The surface considered here poses a mixed chemical problem. Acidic side chains crowd one part of it, arginines stand close by, and small greasy patches lie between them. A binder therefore has to answer charges of both signs while still burying nonpolar surface. The target was the polymerase beta nucleotidyltransferase domain-containing protein from Betaproteobacteria, and the binder was a nanobody. Every structure and every effect on binding described below was computed from models, not measured, and should be read as a prediction.

The target sequence was: MLPAVLSTKFPHGQVPDSDRELVVRELAPLLAGRVGVRLFGSRARGDAGIRSDIDLALVSADKLPPDLLARIREALEEAPIPFRTDIVDYRSASPELRQAIDREGIEWIA

The starting nanobody was: QVQLQESGGGLVQPGGSLRLSCAASGFTFSDYVMGWFRQAPGKEREFVAASSSYRGRTNYADSVKGRFTISTDNAKNTVYLQMNSLNSGDTAVYYCAAIEGWYGGGRKPLFYAYWGQGTQVTVSS

Folding the sequences together gives this model.
């Protein structure tokens, strides 16, 4: 887990700062400091294409309540972000996906 | 414990229609995203369609949009794929898949934790 080598070039991933800031602004109040957000996938690895999705993992010690997931979906759906966003609950992800998130993930919200 | 079983595949003429079913056990649809993927011989598995219980959201691959419709019957824990105007490019094994709590496009196979065994669809004259 050493994205620091790539993160000096893209410290928050291959996502425009304004779009990342909008995502953080929309999500942080809903998460109440108890759920982290990590960018993963091509935009975290540095090999994103022009139309690549923004892949975000929700990382929590506890199971996420269903109403929180619905509120997150609604907030990102209505946000004026020009890219599709993918949201995964880390706890529900396959072992392979969790390993990818652990290896390449970039923390957007602690 | 989650199990997915596809059915409804078969041989169909070009221009024809077919409806696939995927029966799910071990969960309820209110908590999952259901997807359909397909794989032709020698090709990578590709996204076809996805449905979320959240607001009935659906997403389709460009190649099937307007021809295929995904739907669900929560009382039967079954997801369907209605396939109209079939052509030879639709020949493939079709897989049902599921993921808990996922939202977005549903396009990436890696995100899906549960998979069915597949059902063959063959479009030929």

Residues are numbered sequentially along each chain, not by an antibody scheme. In the starting model, the binder's second loop faced a target helix. Tyr54 packed against Ala70, Arg73 and Glu74 of the target, while Arg55 and Arg57 formed salt bridges with Glu74 and Glu77. The long third loop covered the rest. Its Trp102 and Tyr103 lay along the target strand around Ile87, Lys108 faced Asp53, Asp55 and Asp86, and Phe111 sat among Phe40, Asp55, Asp86 and Leu97.

The first variant carried three swaps, Y54R, G105S and F111Y. Tyr54 and Phe111 made the packing contacts just described, and Gly105 gave a backbone hydrogen bond to the target's Asp86. The variant was inferior by the score, and the starting design remained the running best. The model did not place the new side chains reliably. One possible reason is that Arg54 brought another positive charge near the target's Arg73, but the three effects cannot be separated.

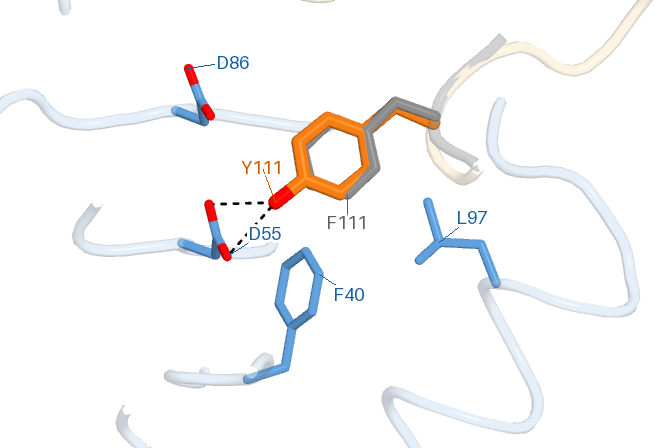
Close-up of F111Y, with the old side chain in gray, the new one in orange and the target's Phe40, Asp55, Asp86 and Leu97 in blue. In every panel, a dashed line is a polar contact in that particular model; a bond that most other predictions lack is treated as absent in the text.

The second variant combined Y54A, I99T and W102D. Tyr54 packed on the helix as before, Ile99 had no steady contact with the target, and Trp102 packed on Asp86, Ile87 and Val88 while its side chain hydrogen-bonded to the backbone of Ile87. Together the swaps were predicted to diminish binding, and none was kept. The new contacts could not be read with confidence. Asp102 probably suited this place poorly, since it exchanged a broad aromatic surface for a negative charge near the target's Asp86.

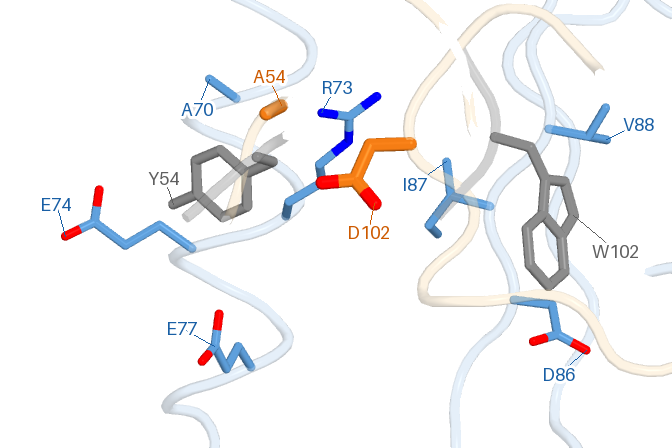
Close-up of W102D and Y54A, laid onto the earlier design's pose, with the target's Ala70, Arg73, Glu74, Glu77, Asp86, Ile87 and Val88.

A single swap followed, G105Y, at the glycine whose backbone hydrogen-bonded to Asp86. It was computed to be unfavorable, and the running best did not change. No dependable position emerged for Tyr105. A large aromatic side chain where glycine had none may have crowded this close backbone contact.

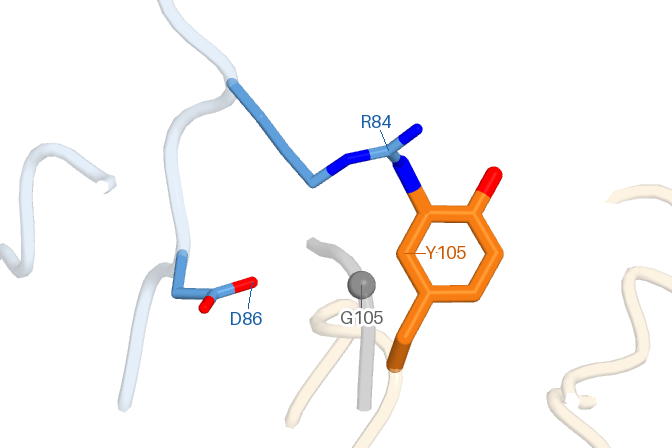
Close-up of G105Y, with the target's Arg84 and Asp86.

The fourth variant joined Y54R, G106F and K108R. Tyr54 still packed on Ala70, Arg73 and Glu74, and Gly106 only grazed Asp86. Lys108 packed on Asp53 and formed salt bridges with Asp55 and Asp86. This combination was predicted to be damaging and was set aside. Its pose was too uncertain to assign new contacts. K108R kept the positive charge, so the bulk of Phe106 or the changed chemistry at position 54 may have mattered more, though nothing here isolates either.

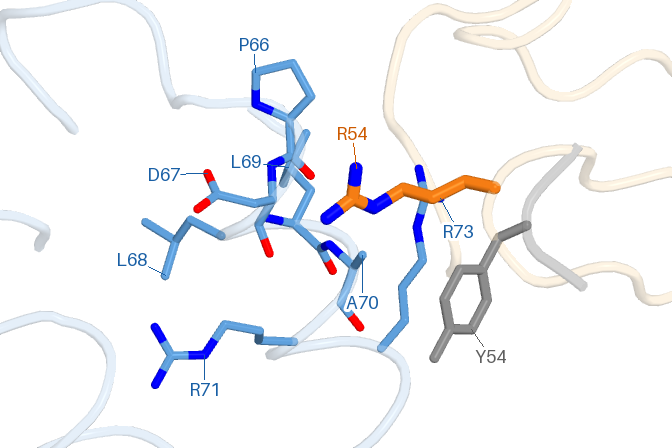
Close-up of Y54R, laid onto the earlier design's pose, with the target's Pro66, Asp67, Leu68, Leu69, Ala70, Arg71 and Arg73.

Next came R55Q, Y103V and L110S, again against the starting design. Arg55 held its salt bridge with Glu74. Tyr103 packed on Arg73 and shared a backbone-to-backbone hydrogen bond with Ile87, and Leu110 packed on Glu96 and Leu97. The variant was superior by a wide margin by the score, and all three swaps were carried forward. In the new model, Gln55 hydrogen-bonded to Arg73, Val103 packed on Leu69, Arg73 and Ile87 while keeping the backbone bond, and Ser110 made only light contact with Ser94 and Leu97. Elsewhere, Trp102 gained a hydrogen bond to Asp86 but lost its packing and its hydrogen bond at Ile87, and Tyr54 no longer packed on Glu74. Valine's nonpolar side chain plausibly suited Leu69 and Ile87, but the gain belongs to the three swaps together.

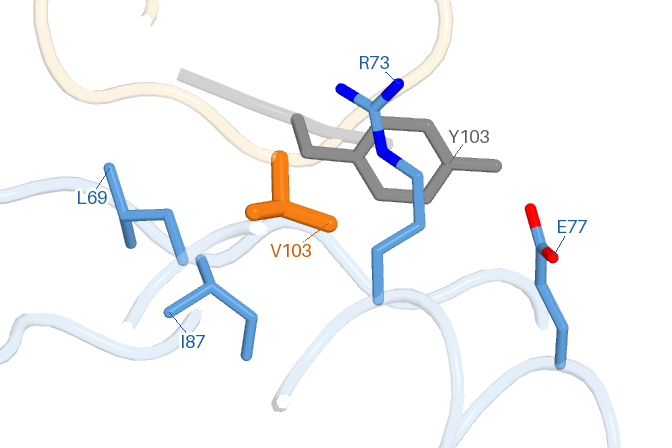
Close-up of Y103V, with the target's Leu69, Arg73, Glu77 and Ile87.

On this new running best, G101L was tried alone. Gly101 contributed a backbone-to-backbone hydrogen bond with Asp89 of the target. The swap was predicted to weaken binding severely, and glycine was retained. The model gave no firm view of Leu101. Its added bulk may have been hard to fit where the backbone ran so close to the target.

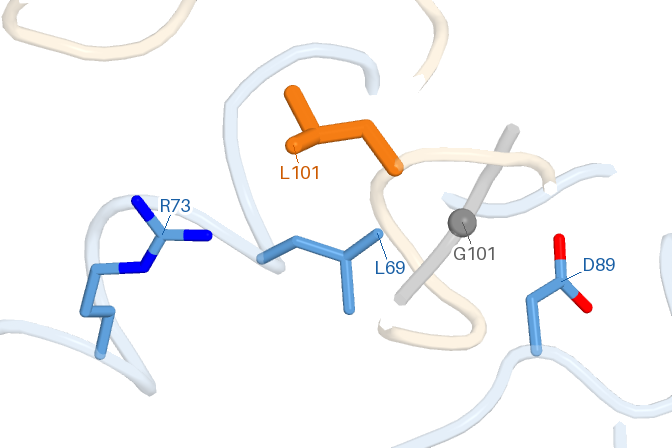
Close-up of G101L, laid onto the earlier design's pose, with the target's Leu69, Arg73 and Asp89.

The same glycine was then changed by G101P, with the same bond to Asp89 at stake. This variant, too, was computed to be highly unfavorable, and it was not kept. Pro101 could not be placed with confidence. Here the likely difficulty was again a side chain where glycine had none, perhaps made worse by proline's rigid ring.

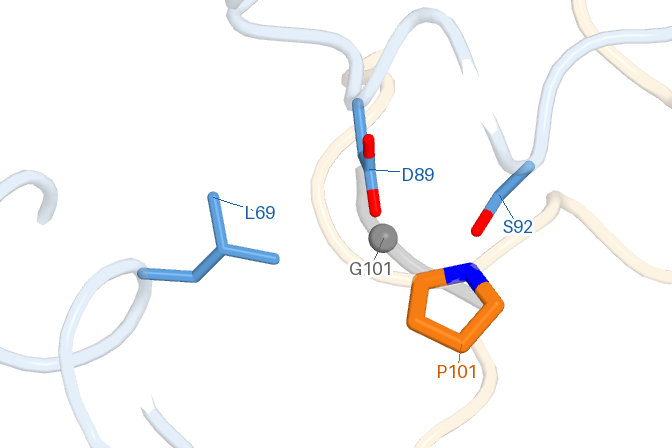
Close-up of G101P, laid onto the earlier design's pose, with the target's Leu69, Asp89 and Ser92.

V103S tested one of the inherited residues by itself. Val103 packed on Leu69, Arg73 and Ile87 and kept its backbone bond with Ile87. The swap was predicted to be severely damaging, so Val103 stayed. Contacts for Ser103 remained unresolved. Serine is smaller and more polar than valine, which probably made it a poorer partner for the two nonpolar target residues.

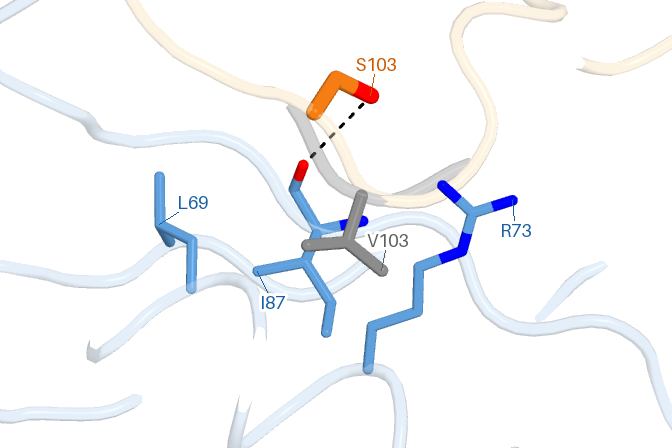
Close-up of V103S, with the target's Leu69, Arg73 and Ile87.

In the second loop, S52D changed a serine that made only slight contact with the target's Arg73. It was inferior by a wide margin by the score and was dropped. The new residue had no trustworthy pose. An acid near an arginine might have been expected to help, and the contacts do not explain why it was not predicted to do so.

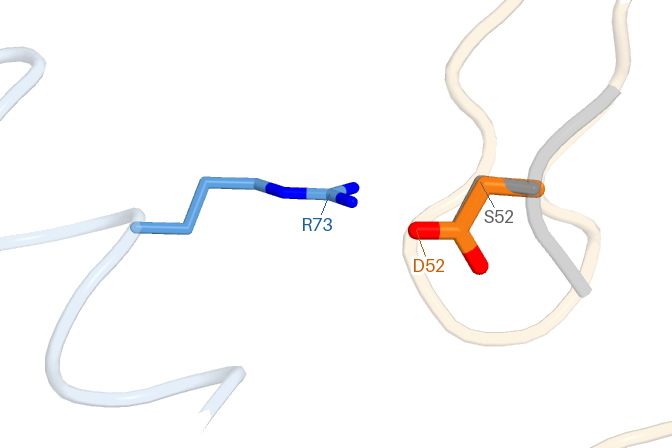
Close-up of S52D, laid onto the earlier design's pose, with the target's Arg73.

The next variant, I99V, trimmed a nonpolar side chain that lightly touched Ser92 and Ala93. It was predicted to boost binding, and Val99 entered the running best. Val99 touched Ser92 just as lightly and no longer reached Ala93. Contacts this slight do not account for the gain.

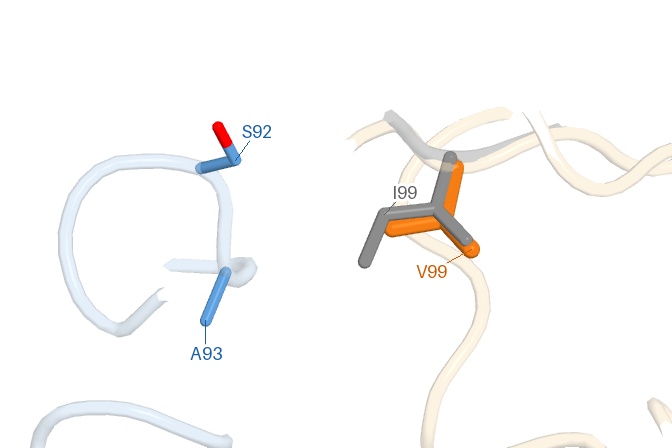
Close-up of I99V, with the target's Ser92 and Ala93.

R107P addressed a binder arginine that sat close to the target's Arg84, like charge facing like. The variant was computed to be strongly unfavorable, and Arg107 was kept. Pro107 was not reliably placed. Removing the charge clash was evidently not enough in the model; proline's rigidity may have disturbed the loop.

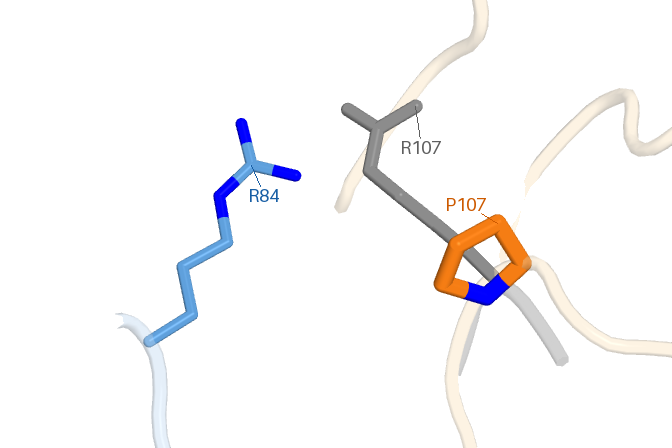
Close-up of R107P, laid onto the earlier design's pose, with the target's Arg84.

Three swaps then came together, Y54D, K108R and F111Y. Tyr54 packed on Ala70 and Arg73 and hydrogen-bonded to Arg73. Lys108 packed on Asp53 and formed salt bridges with Asp53, Asp55 and Asp86, while Phe111 packed on Phe40, Asp55, Asp86, Val88 and Leu97. The variant was predicted to diminish binding greatly, and the running best stood. None of the new contacts could be trusted. The loss of Tyr54's aromatic surface is a plausible contributor, but the swaps were not tested apart.

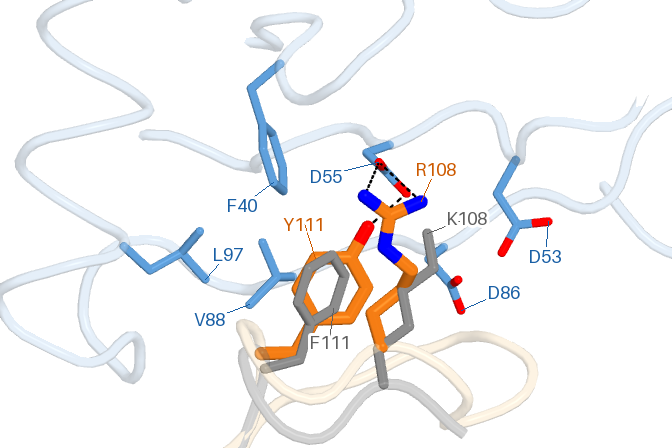
Close-up of F111Y and K108R, with the target's Phe40, Asp53, Asp55, Asp86, Val88 and Leu97.

Position 107 was revisited with R107D, which reversed the charge of the arginine near Arg84. The swap was predicted to be advantageous and was carried forward. Asp107 formed a salt bridge with Arg84, so an attraction between opposite charges probably replaced a repulsion.

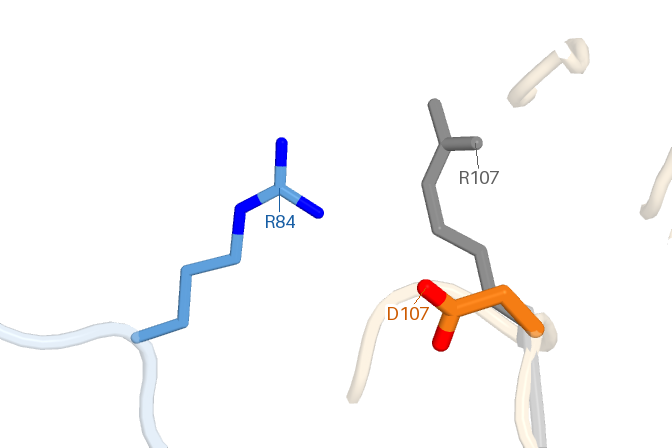
Close-up of R107D, with the target's Arg84.

The following variant contained Y54F, V99F and K108Y. By now Tyr54 packed on Ala70 and Arg73 and hydrogen-bonded to Glu74, Val99 still grazed Ser92, and Lys108 formed salt bridges with Asp53, Asp55 and Asp86. The combination was predicted to weaken binding markedly, and all three residues were left as they were. The modelled interface was too unsure to describe. K108Y removed a positive charge facing three acids, a likely but unisolated part of the loss.

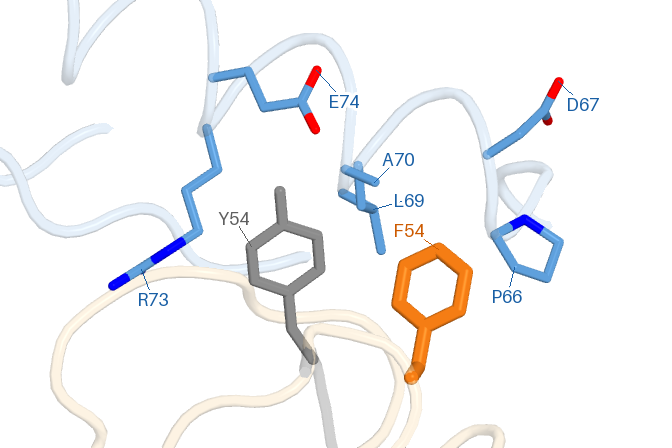
Close-up of Y54F, with the target's Pro66, Asp67, Leu69, Ala70, Arg73 and Glu74.

Y112E replaced an aromatic residue that brushed against the target's Ser94. By the score it was far inferior, and Tyr112 was retained. Glu112 had no settled position. So light a contact does not explain so large an effect.

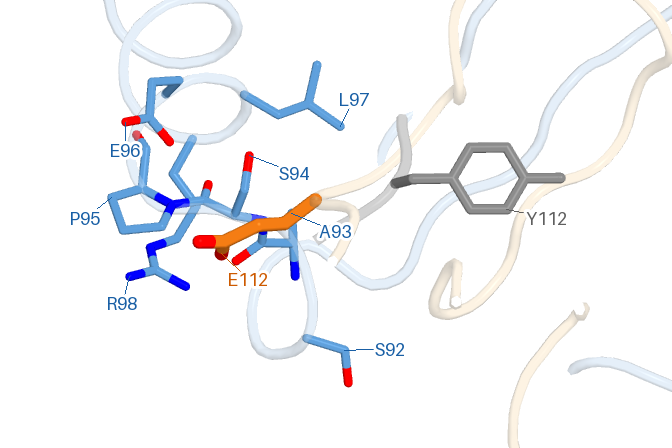
Close-up of Y112E, laid onto the earlier design's pose, with the target's Ser92, Ala93, Ser94, Pro95, Glu96, Leu97 and Arg98.

The last variant combined D31E, D107Q and F111N. Asp31, in the first loop, packed on Leu69; Asp107 held its salt bridge with Arg84; and Phe111 packed on Phe40, Asp55, Asp86, Val88 and Leu97. The set was computed to be very unfavorable and was rejected. Its new contacts were not defined. Losing the charge at 107 and the aromatic ring at 111 may both have contributed.

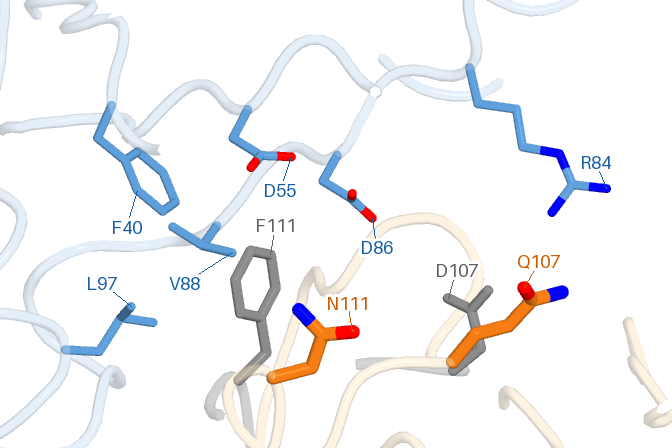
Close-up of F111N and D107Q, laid onto the earlier design's pose, with the target's Phe40, Asp55, Arg84, Asp86, Val88 and Leu97.

The best design overall was therefore the starting nanobody with R55Q, I99V, Y103V, R107D and L110S, predicted to be far superior to the start: QVQLQESGGGLVQPGGSLRLSCAASGFTFSDYVMGWFRQAPGKEREFVAASSSYQGRTNYADSVKGRFTISTDNAKNTVYLQMNSLNSGDTAVYYCAAVEGWVGGGDKPSFYAYWGQGTQVTVSS

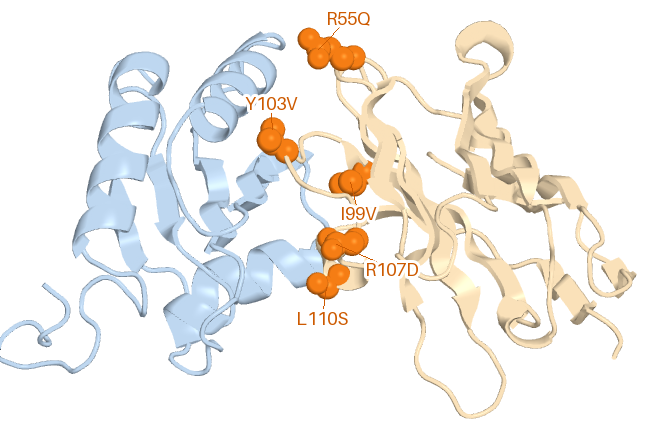
The whole final complex, with the target in pale blue, the binder in pale orange and the side chains that differ from the start as orange spheres.

Taken together, the predictions favored a binder whose third loop carried most of the interface. Position 101 called for glycine, since both leucine and proline were strongly disfavored beside Asp89, and glycine at 105 also looked preferable to tyrosine. At 103, a nonpolar valine suited Leu69 and Ile87 better than serine. At 107, an acid paired with Arg84, whereas arginine was less favorable and proline much worse.

Other lessons are less certain, because the swaps came in groups. Tyr54, Trp102, Lys108 and Phe111 were best left in place: no variant that changed them was predicted to improve binding, but none tested them alone. Their contacts suggest an aromatic residue with a polar group against the helix at 54, a broad aromatic along the strand at 102, a positive charge for the acidic cluster at 108, and a nonpolar ring near Phe40 and Leu97 at 111. Gln55 and Ser110 arrived with Val103, so their own value is unknown. The predictions advise against adding bulk at the close-contact glycines, placing like charges together, or assuming that light contacts make a position safe to change, as Ser52 and Tyr112 showed.